Engineer: What surface does the binder cover on this target, an HTH gntR-type domain-containing protein? Here are the sequences.

Target: MTQSLLNETPITTASDQVFVNMRREIVEGSIAQGSKISEPELAKRYGVSRATLREALNRLESCYLVERKANIGCRVVSLTAERLIEVYQVRSALEGLACRLAADNMAADEVQGLKQLLNQHLKTQRVKEGESYYQEAGDLDFHYRIIKGSKNAHLIHLLCHDLYQLIRMYRVQMGMVGPRVSKAFDEHLAIINAIENHDGELAEMLMKRHISASQANIQTKFDLLAAQTKAS

Starting binder, a 76-residue minibinder: MSAVENMMFFDSREEAKEYLLRRFALEAQFEPYMSGEIARKFRKLWRRLKRPDLSFEELGEIFEEFIELFRGLEVD

Co-folded model of the target and the binder:
Amino acid sequence: MTQSLLNETPITTASDQVFVNMRREIVEGSIAQGSKISEPELAKRYGVSRATLREALNRLESCYLVERKANIGCRVVSLTAERLIEVYQVRSALEGLACRLAADNMAADEVQGLKQLLNQHLKTQRVKEGESYYQEAGDLDFHYRIIKGSKNAHLIHLLCHDLYQLIRMYRVQMGMVGPRVSKAFDEHLAIINAIENHDGELAEMLMKRHISASQANIQTKFDLLAAQTKAS
Amino acid sequence: MSAVENMMFFDSREEAKEYLLRRFALEAQFEPYMSGEIARKFRKLWRRLKRPDLSFEELGEIFEEFIELFRGLEVD
Repeated sequence: MTQSLLNETPITTASDQVFVNMRREIVEGSIAQGSKISEPELAKRYGVSRATLREALNRLESCYLVERKANIGCRVVSLTAERLIEVYQVRSALEGLACRLAADNMAADEVQGLKQLLNQHLKTQRVKEGESYYQEAGDLDFHYRIIKGSKNAHLIHLLCHDLYQLIRMYRVQMGMVGPRVSKAFDEHLAIINAIENHDGELAEMLMKRHISASQANIQTKFDLLAAQTKAS
Repeated sequence: MSAVENMMFFDSREEAKEYLLRRFALEAQFEPYMSGEIARKFRKLWRRLKRPDLSFEELGEIFEEFIELFRGLEVD
């Protein structure tokens, strides 16, 4: 980076960098579920103090990606069928409400932007082999935009700050299937149309059904994993 | 850090390979629903993973390609 009158972006703290990197890697699964976290070894690996690493781990715990238990230590969270049910019940109720509120509160240009986002995702998937612009970035996520479009600050905080990464971990690691992709796209279109028509009751119902279908797809994978364990 | 660098979270190459085999086996149940291009790339990675005597680096490379292959295929 060229040093010209210090118009540079402020330097992110070492703790911020560790947090952001670990968060992404846990969500994507390159750091395995249930992994033990050795603070001394990890601090050495990242080239940071133990205090800096602990700060990052505290932040990961507060967004439900890391757990600490007495006498067991610190571990990356494991996704379970039992927790799926709990998380998705909350997700369904709150994202349903977000859709209802978005039908009243999303501006026309925001709805048009949402349509353009969905169109961009479709085009990218058809054109670029093996790549997707369905990234973890908030503005590139259909659900994130609708939650922001609710204009309810407390709801946005609960869903986008507190639960977002755990929900994405389920979506990313457990939510990949072929025919579901086509159905999910159709469901997104129906939700957008309900929002555009200011039909909050329909938008809420459609989002709840959409999330229920996503949950059922993920539950199928947990059922298959359970069957594989018994067969071996 | 990349998936290659994250191999440090495994105690052994055997543990790493077992984890990857479970991740691949899960997705293999849904291969008929993959696009033809994704299915071909997945099968190629699957065959590479099944080879004996893979290094940590090779395991990490296979996993990084697996993650990239499915990145953004969210059905929500």

Analyst: The binder's first helix lies against target residues S30, I31, L42 and R45. Its second reaches target K221, L224 and the loop from V177 to P179, and its acidic tail meets target R91, R168 and R171. All structures and outcomes here are computed, so real binding may differ. Each variant is compared with the template, the best design so far.

Engineer: Consider K41L/D76Y. Does it raise, lower or preserve binding?

Analyst: It is predicted to preserve it, and the template stays. Binder D76, at the tip of the tail, forms salt bridges with target R91 and R171. Tyrosine gives these up but packs against target A184 and H188 and makes a backbone hydrogen bond with R180, which may compensate. Position 41, in the third helix, hardly engages the target either way.

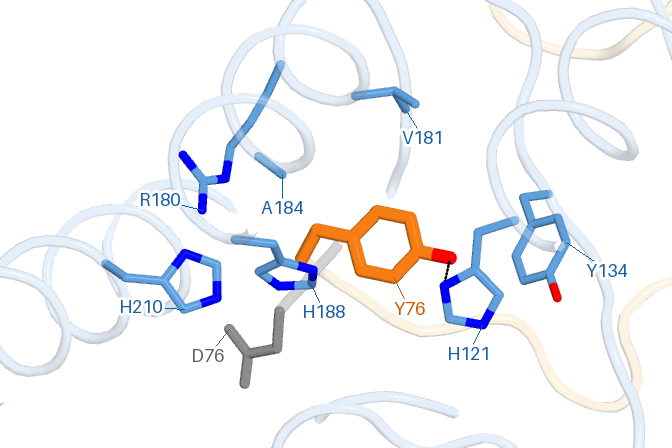
D76Y near target R180, A184 and H188, with the old side chain gray, the new one orange and target residues blue. Throughout, dashed lines are the polar contacts of just the one model drawn; the description keeps to bonds found in a majority of the models.

Engineer: Does F9V/E27F/Y33S/M34G strengthen binding?

Analyst: No, predicted binding gets far weaker, with no reliable pose. In the template, binder F9 rests on target I31, S35 and L42, Y33 covers the V177 to P179 loop, and E27 pairs with K221; M34 has no lasting contact. Shrinking the aromatic residues plausibly strips away packing, though no single replacement can be blamed.

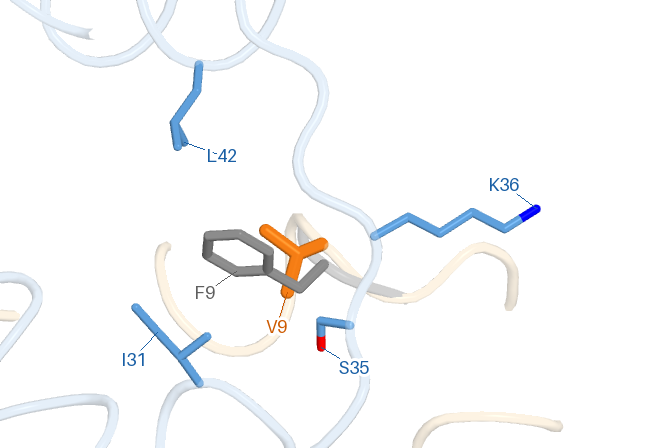
F9V overlaid on the template's pose, beside target I31, S35 and L42.

Engineer: Is E5W/E27I/F70V/G72F a neutral change?

Analyst: No, it's predicted to be very detrimental, and the binder's placement becomes uncertain. Binder E27 can no longer pair with target K221, but E5 and G72 only graze the target and F70 has no stable contact, so the contacts explain little.

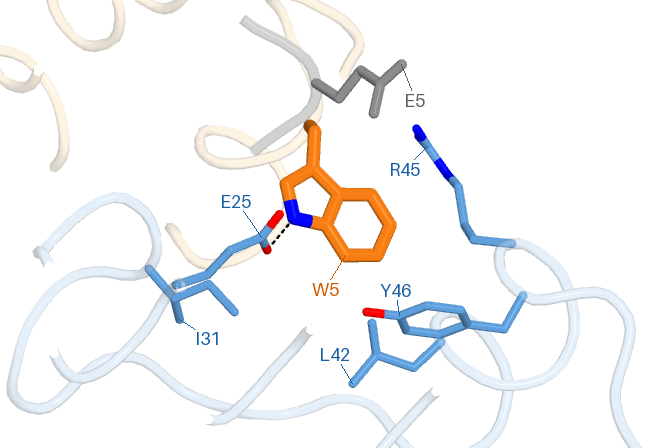
E5W near target E25, R45 and Y46.

Engineer: Explain briefly how M1I/F70I changes binding.

Analyst: It erodes predicted binding and leaves the pose in doubt. Binder M1 only brushes target R24 and E25, and F70, in the fourth helix, holds no lasting contact. F70 might support the binder's own fold, but that is a guess.

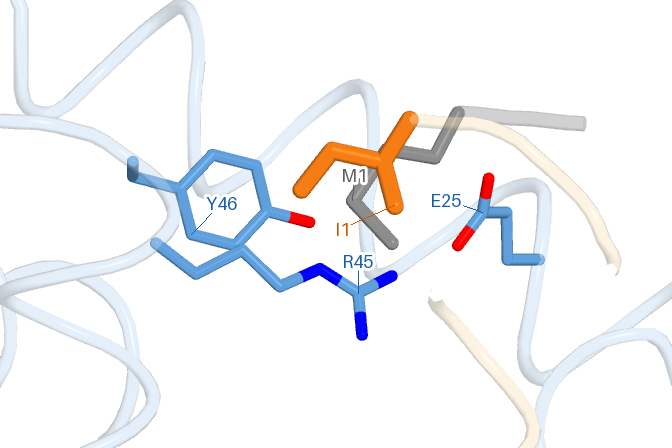
M1I near target E25, R45 and Y46.

Engineer: Tell me plainly whether Y19L/E27D/R71K/E74H helps or harms.

Analyst: It harms badly in the prediction, with no dependable pose. Binder Y19 hydrogen-bonds to the backbone of target G29, which a leucine side chain cannot do. Binder E74 pairs with target R168 and R171, and histidine lacks its negative charge. E27D and R71K keep their charges but alter their reach toward target K221 and E28. Any of these could contribute.

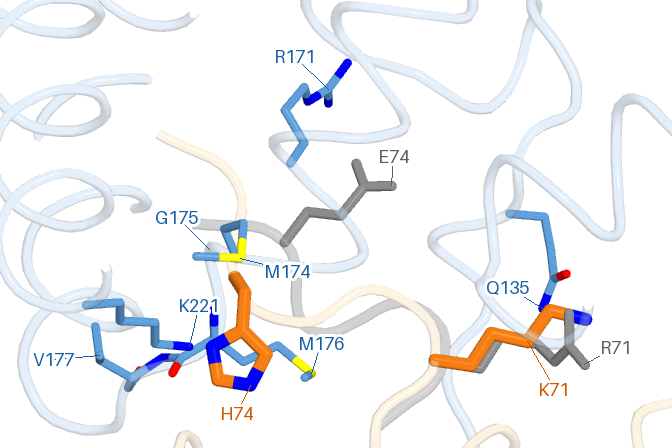
E74H and R71K overlaid on the template's pose, with target R171, M176 and K221.

Engineer: Consider F10I/Y33F/F70I/D76E. Does binding rise, fall or hold?

Analyst: It is expected to fall steeply, and no pose is convincing. The replacements look mild, but they reshape binder F10 against target A32, remove the hydroxyl of Y33 by P179, and lengthen the acid facing R91 and R171. F70I again appears in a losing variant, which is suggestive without isolating it.

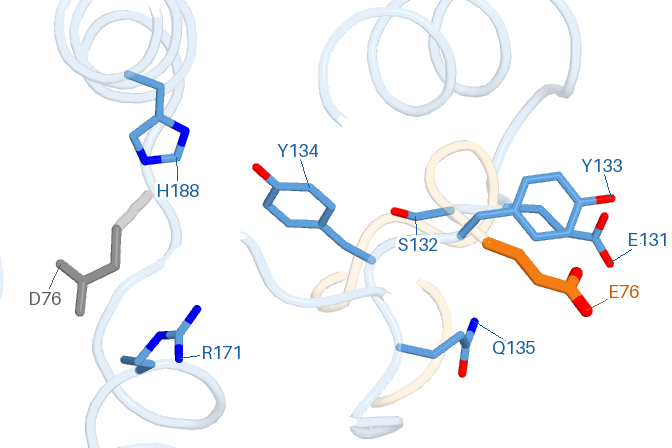
D76E overlaid on the template's pose, near target Q135, R171 and H188.

Engineer: Does Q29K/I38R strengthen binding?

Analyst: Yes, it strengthens predicted binding, and this becomes the template. Binder I38, in the third helix, had no regular partner. Arginine there forms a salt bridge with target E131, and binder S35 gains a backbone hydrogen bond to the same residue. K29 packs on target L224 as glutamine did. The new charge pair is the likelier cause, although the replacements came together.

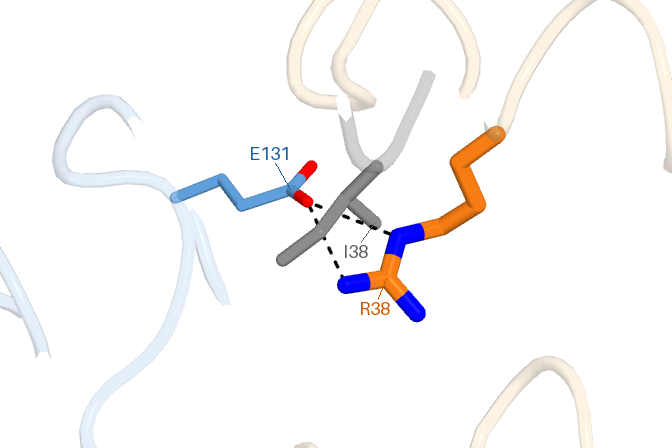
I38R beside target E131.

Engineer: Is Y19W/E27Q neutral for binding?

Analyst: No, it's modelled as highly detrimental, without a trustworthy pose. Binder Y19 lies against target A32, where the larger tryptophan may not fit. Glutamine at 27 also removes the charge that pairs with target K221. This variant alone cannot separate those explanations.

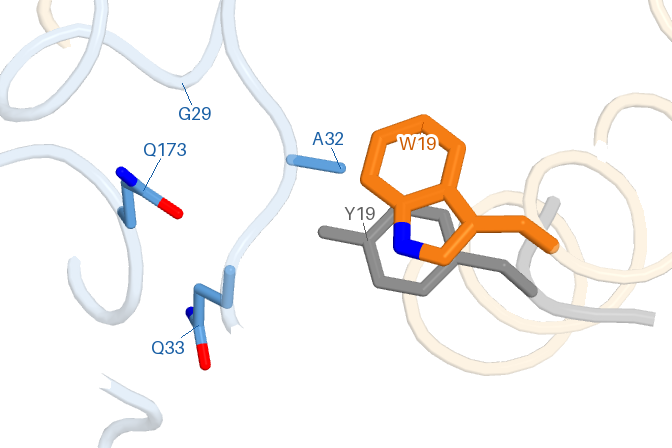
Y19W near target G29, A32 and Q33.

Engineer: What does N6L/R23Q/G72V/D76T do?

Analyst: It sharply erodes predicted binding, and the binder finds no clear placement. Leucine cannot make the hydrogen bond from binder N6 to the backbone of target S30, and threonine cannot keep the salt bridges of D76. Binder R23 and G72 make only glancing contact. Since the D76Y variant held up, the lost charge may not be the whole explanation.

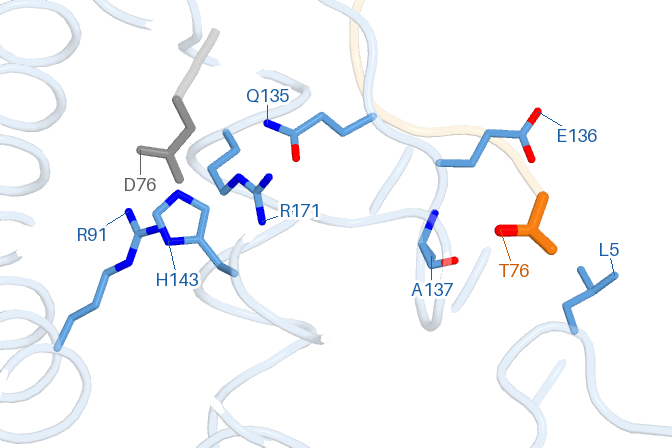
D76T overlaid on the template's pose, near target R91, H143 and R171.

Engineer: Plainly, does E5N/N6F help or harm?

Analyst: It's predicted to harm a great deal, leaving the pose unresolved. Binder E5 has a backbone hydrogen bond with target R45, while N6 nestles against S30 and I31. Phenylalanine is bulkier and cannot hydrogen-bond through its side chain. Together with the N6L variant, this hints that position 6 suits a small polar residue.

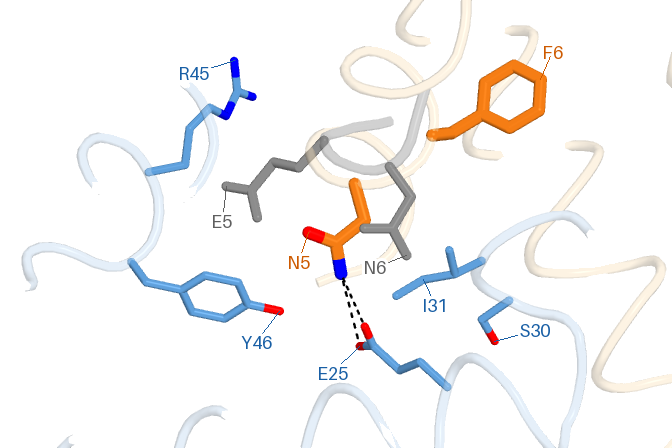
N6F and E5N near target S30, I31 and R45.

Engineer: Consider E27Q/F63M. Does it raise, lower or preserve binding?

Analyst: It raises predicted binding substantially and becomes the template. Binder Q27 gives up the salt bridge to target K221 and just brushes M176, while M63, in the fourth helix, packs on target S30 as phenylalanine did. Binder Y19 and R23 gain hydrogen bonds to the backbones of target G29 and E28, though binder D11 loses a salt bridge with target K36. Flexible methionine may let the binder settle closer to this stretch. The K221 salt bridge appears dispensable, which points toward Y19W as the trouble in Y19W/E27Q.

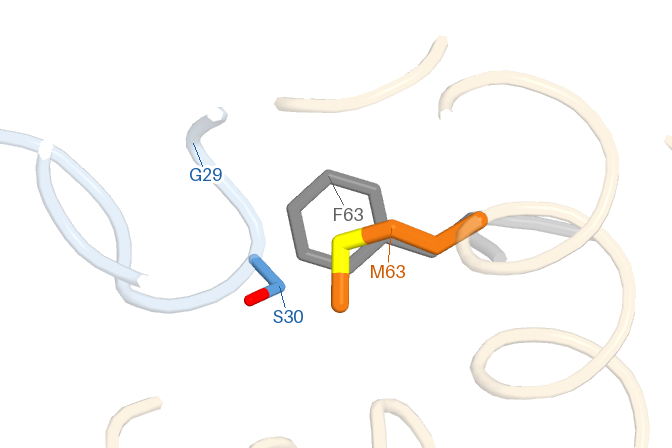
F63M beside target G29 and S30.

Engineer: Does M8A/E15D/A25G/L73M strengthen binding?

Analyst: Yes, the prediction is stronger binding, and all these replacements pass into the template. In the binder's tail, M73 keeps leucine's packing on target S132 and V177 and adds E131, though its backbone hydrogen bond to S132 goes. With glycine at 25, neighboring binder L26 gains a backbone hydrogen bond to target Q228. Binder A8 keeps target R45 but lets go of E41 and L42, and position 15 stays off the interface. The credit can't be divided.

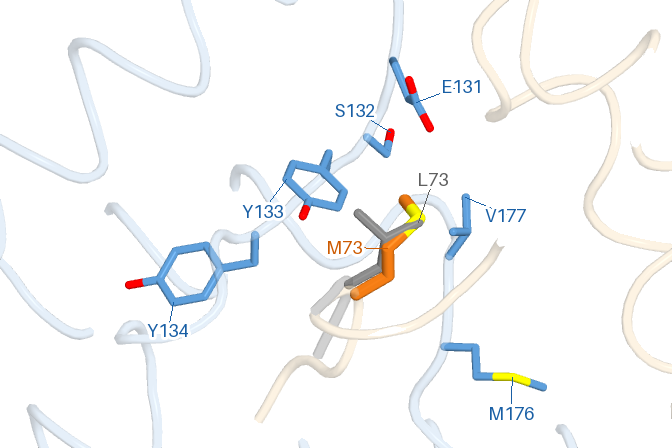
L73M near target E131, S132 and V177.

Engineer: Is F9L/I67E a neutral change?

Analyst: No, it's expected to be severely detrimental, with no credible pose. Leucine offers less surface than binder F9 to target I31 and L42. Binder I67 packs against target E28 and S30, so glutamate there would put an acid beside an acid. Either could be responsible.

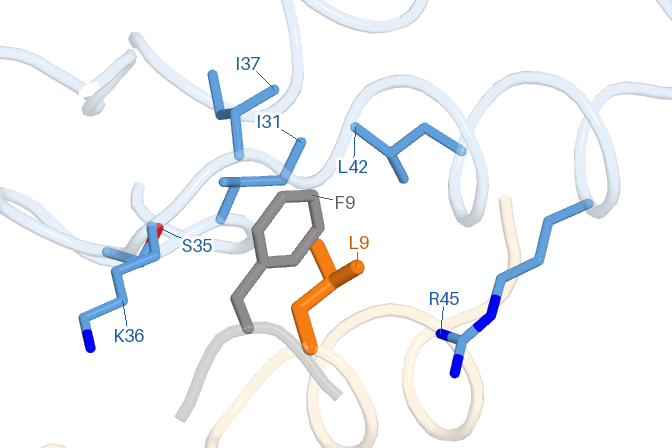
F9L near target I31, S35 and L42.

Engineer: Explain briefly how L26M/M73P changes binding.

Analyst: It greatly erodes predicted binding. Binder M26 keeps target K221 and L225 and picks up M174, but loses L224 and the hydrogen bond to Q228. Binder P73 trades target E131, S132 and V177 for Y133. Further along the tail, E74 loses its packing on target V172 and V75 its backbone bond with G175, suggesting that rigid proline bends the tail out of position.

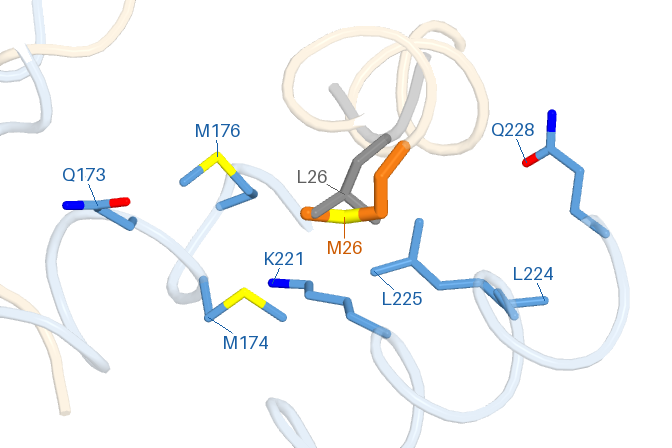
L26M among target M174, K221, L224, L225 and Q228.

Engineer: Tell me plainly whether A8V/G25V helps or harms.

Analyst: It harms predicted binding. Binder V8 touches target R45 just as alanine did. V25 now packs on target Q228, but binder L26 loses its backbone hydrogen bond there, and D76 loses one to target S214. The Q228 bond was also absent with alanine at 25, so a side chain there may obstruct the approach.

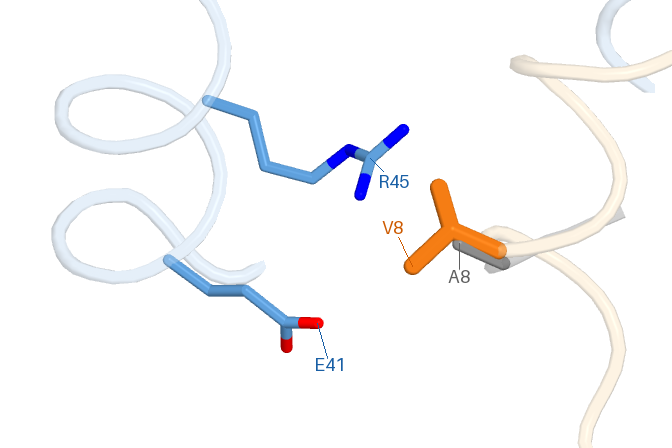
A8V beside target E41 and R45.

Engineer: Which design comes out best overall?

Analyst: The one carrying M8A/E15D/A25G/E27Q/Q29K/I38R/F63M/L73M. It is predicted to bind far better than the start, with a confidently modelled interface.

Final binder: MSAVENMAFFDSREDAKEYLLRRFGLQAKFEPYMSGERARKFRKLWRRLKRPDLSFEELGEIMEEFIELFRGMEVD

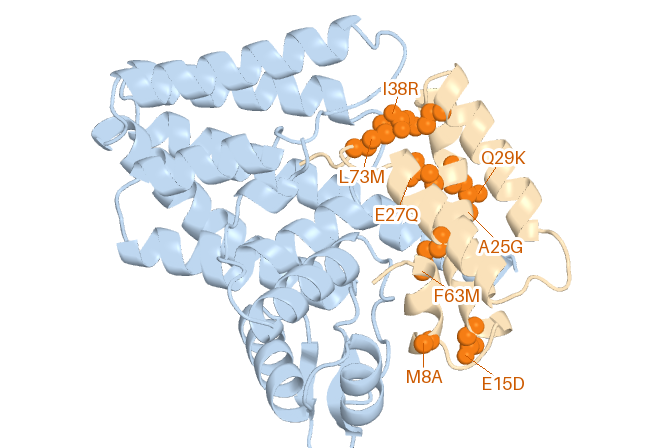
The final complex, with the target pale blue, the binder pale orange and side chains that differ from the start as orange spheres.

Engineer: So what does this target want from a binder?

Analyst: Replacements always came in groups, so each preference is an inference. Around target E28 to L42, the predictions favor a small polar N6, aromatic F9 and F10, the hydroxyl of Y19, nonpolar M63 and I67, and R71 opposite target E28. Against target K221 to Q228 and the V177 to P179 loop, they favor L26, F30 and Y33 for packing, with glycine at 25; position 27 needs no charge. Target E131 suits arginine at 38 and methionine at 73. Acidic E74 and D76 complement the target's arginines, although tyrosine seems tolerated at 76.

The predictions argue against shrinking F9, putting large nonpolar residues at 6, replacing Y19 or F70, placing an acid at 67 and stiffening the tail with proline at 73.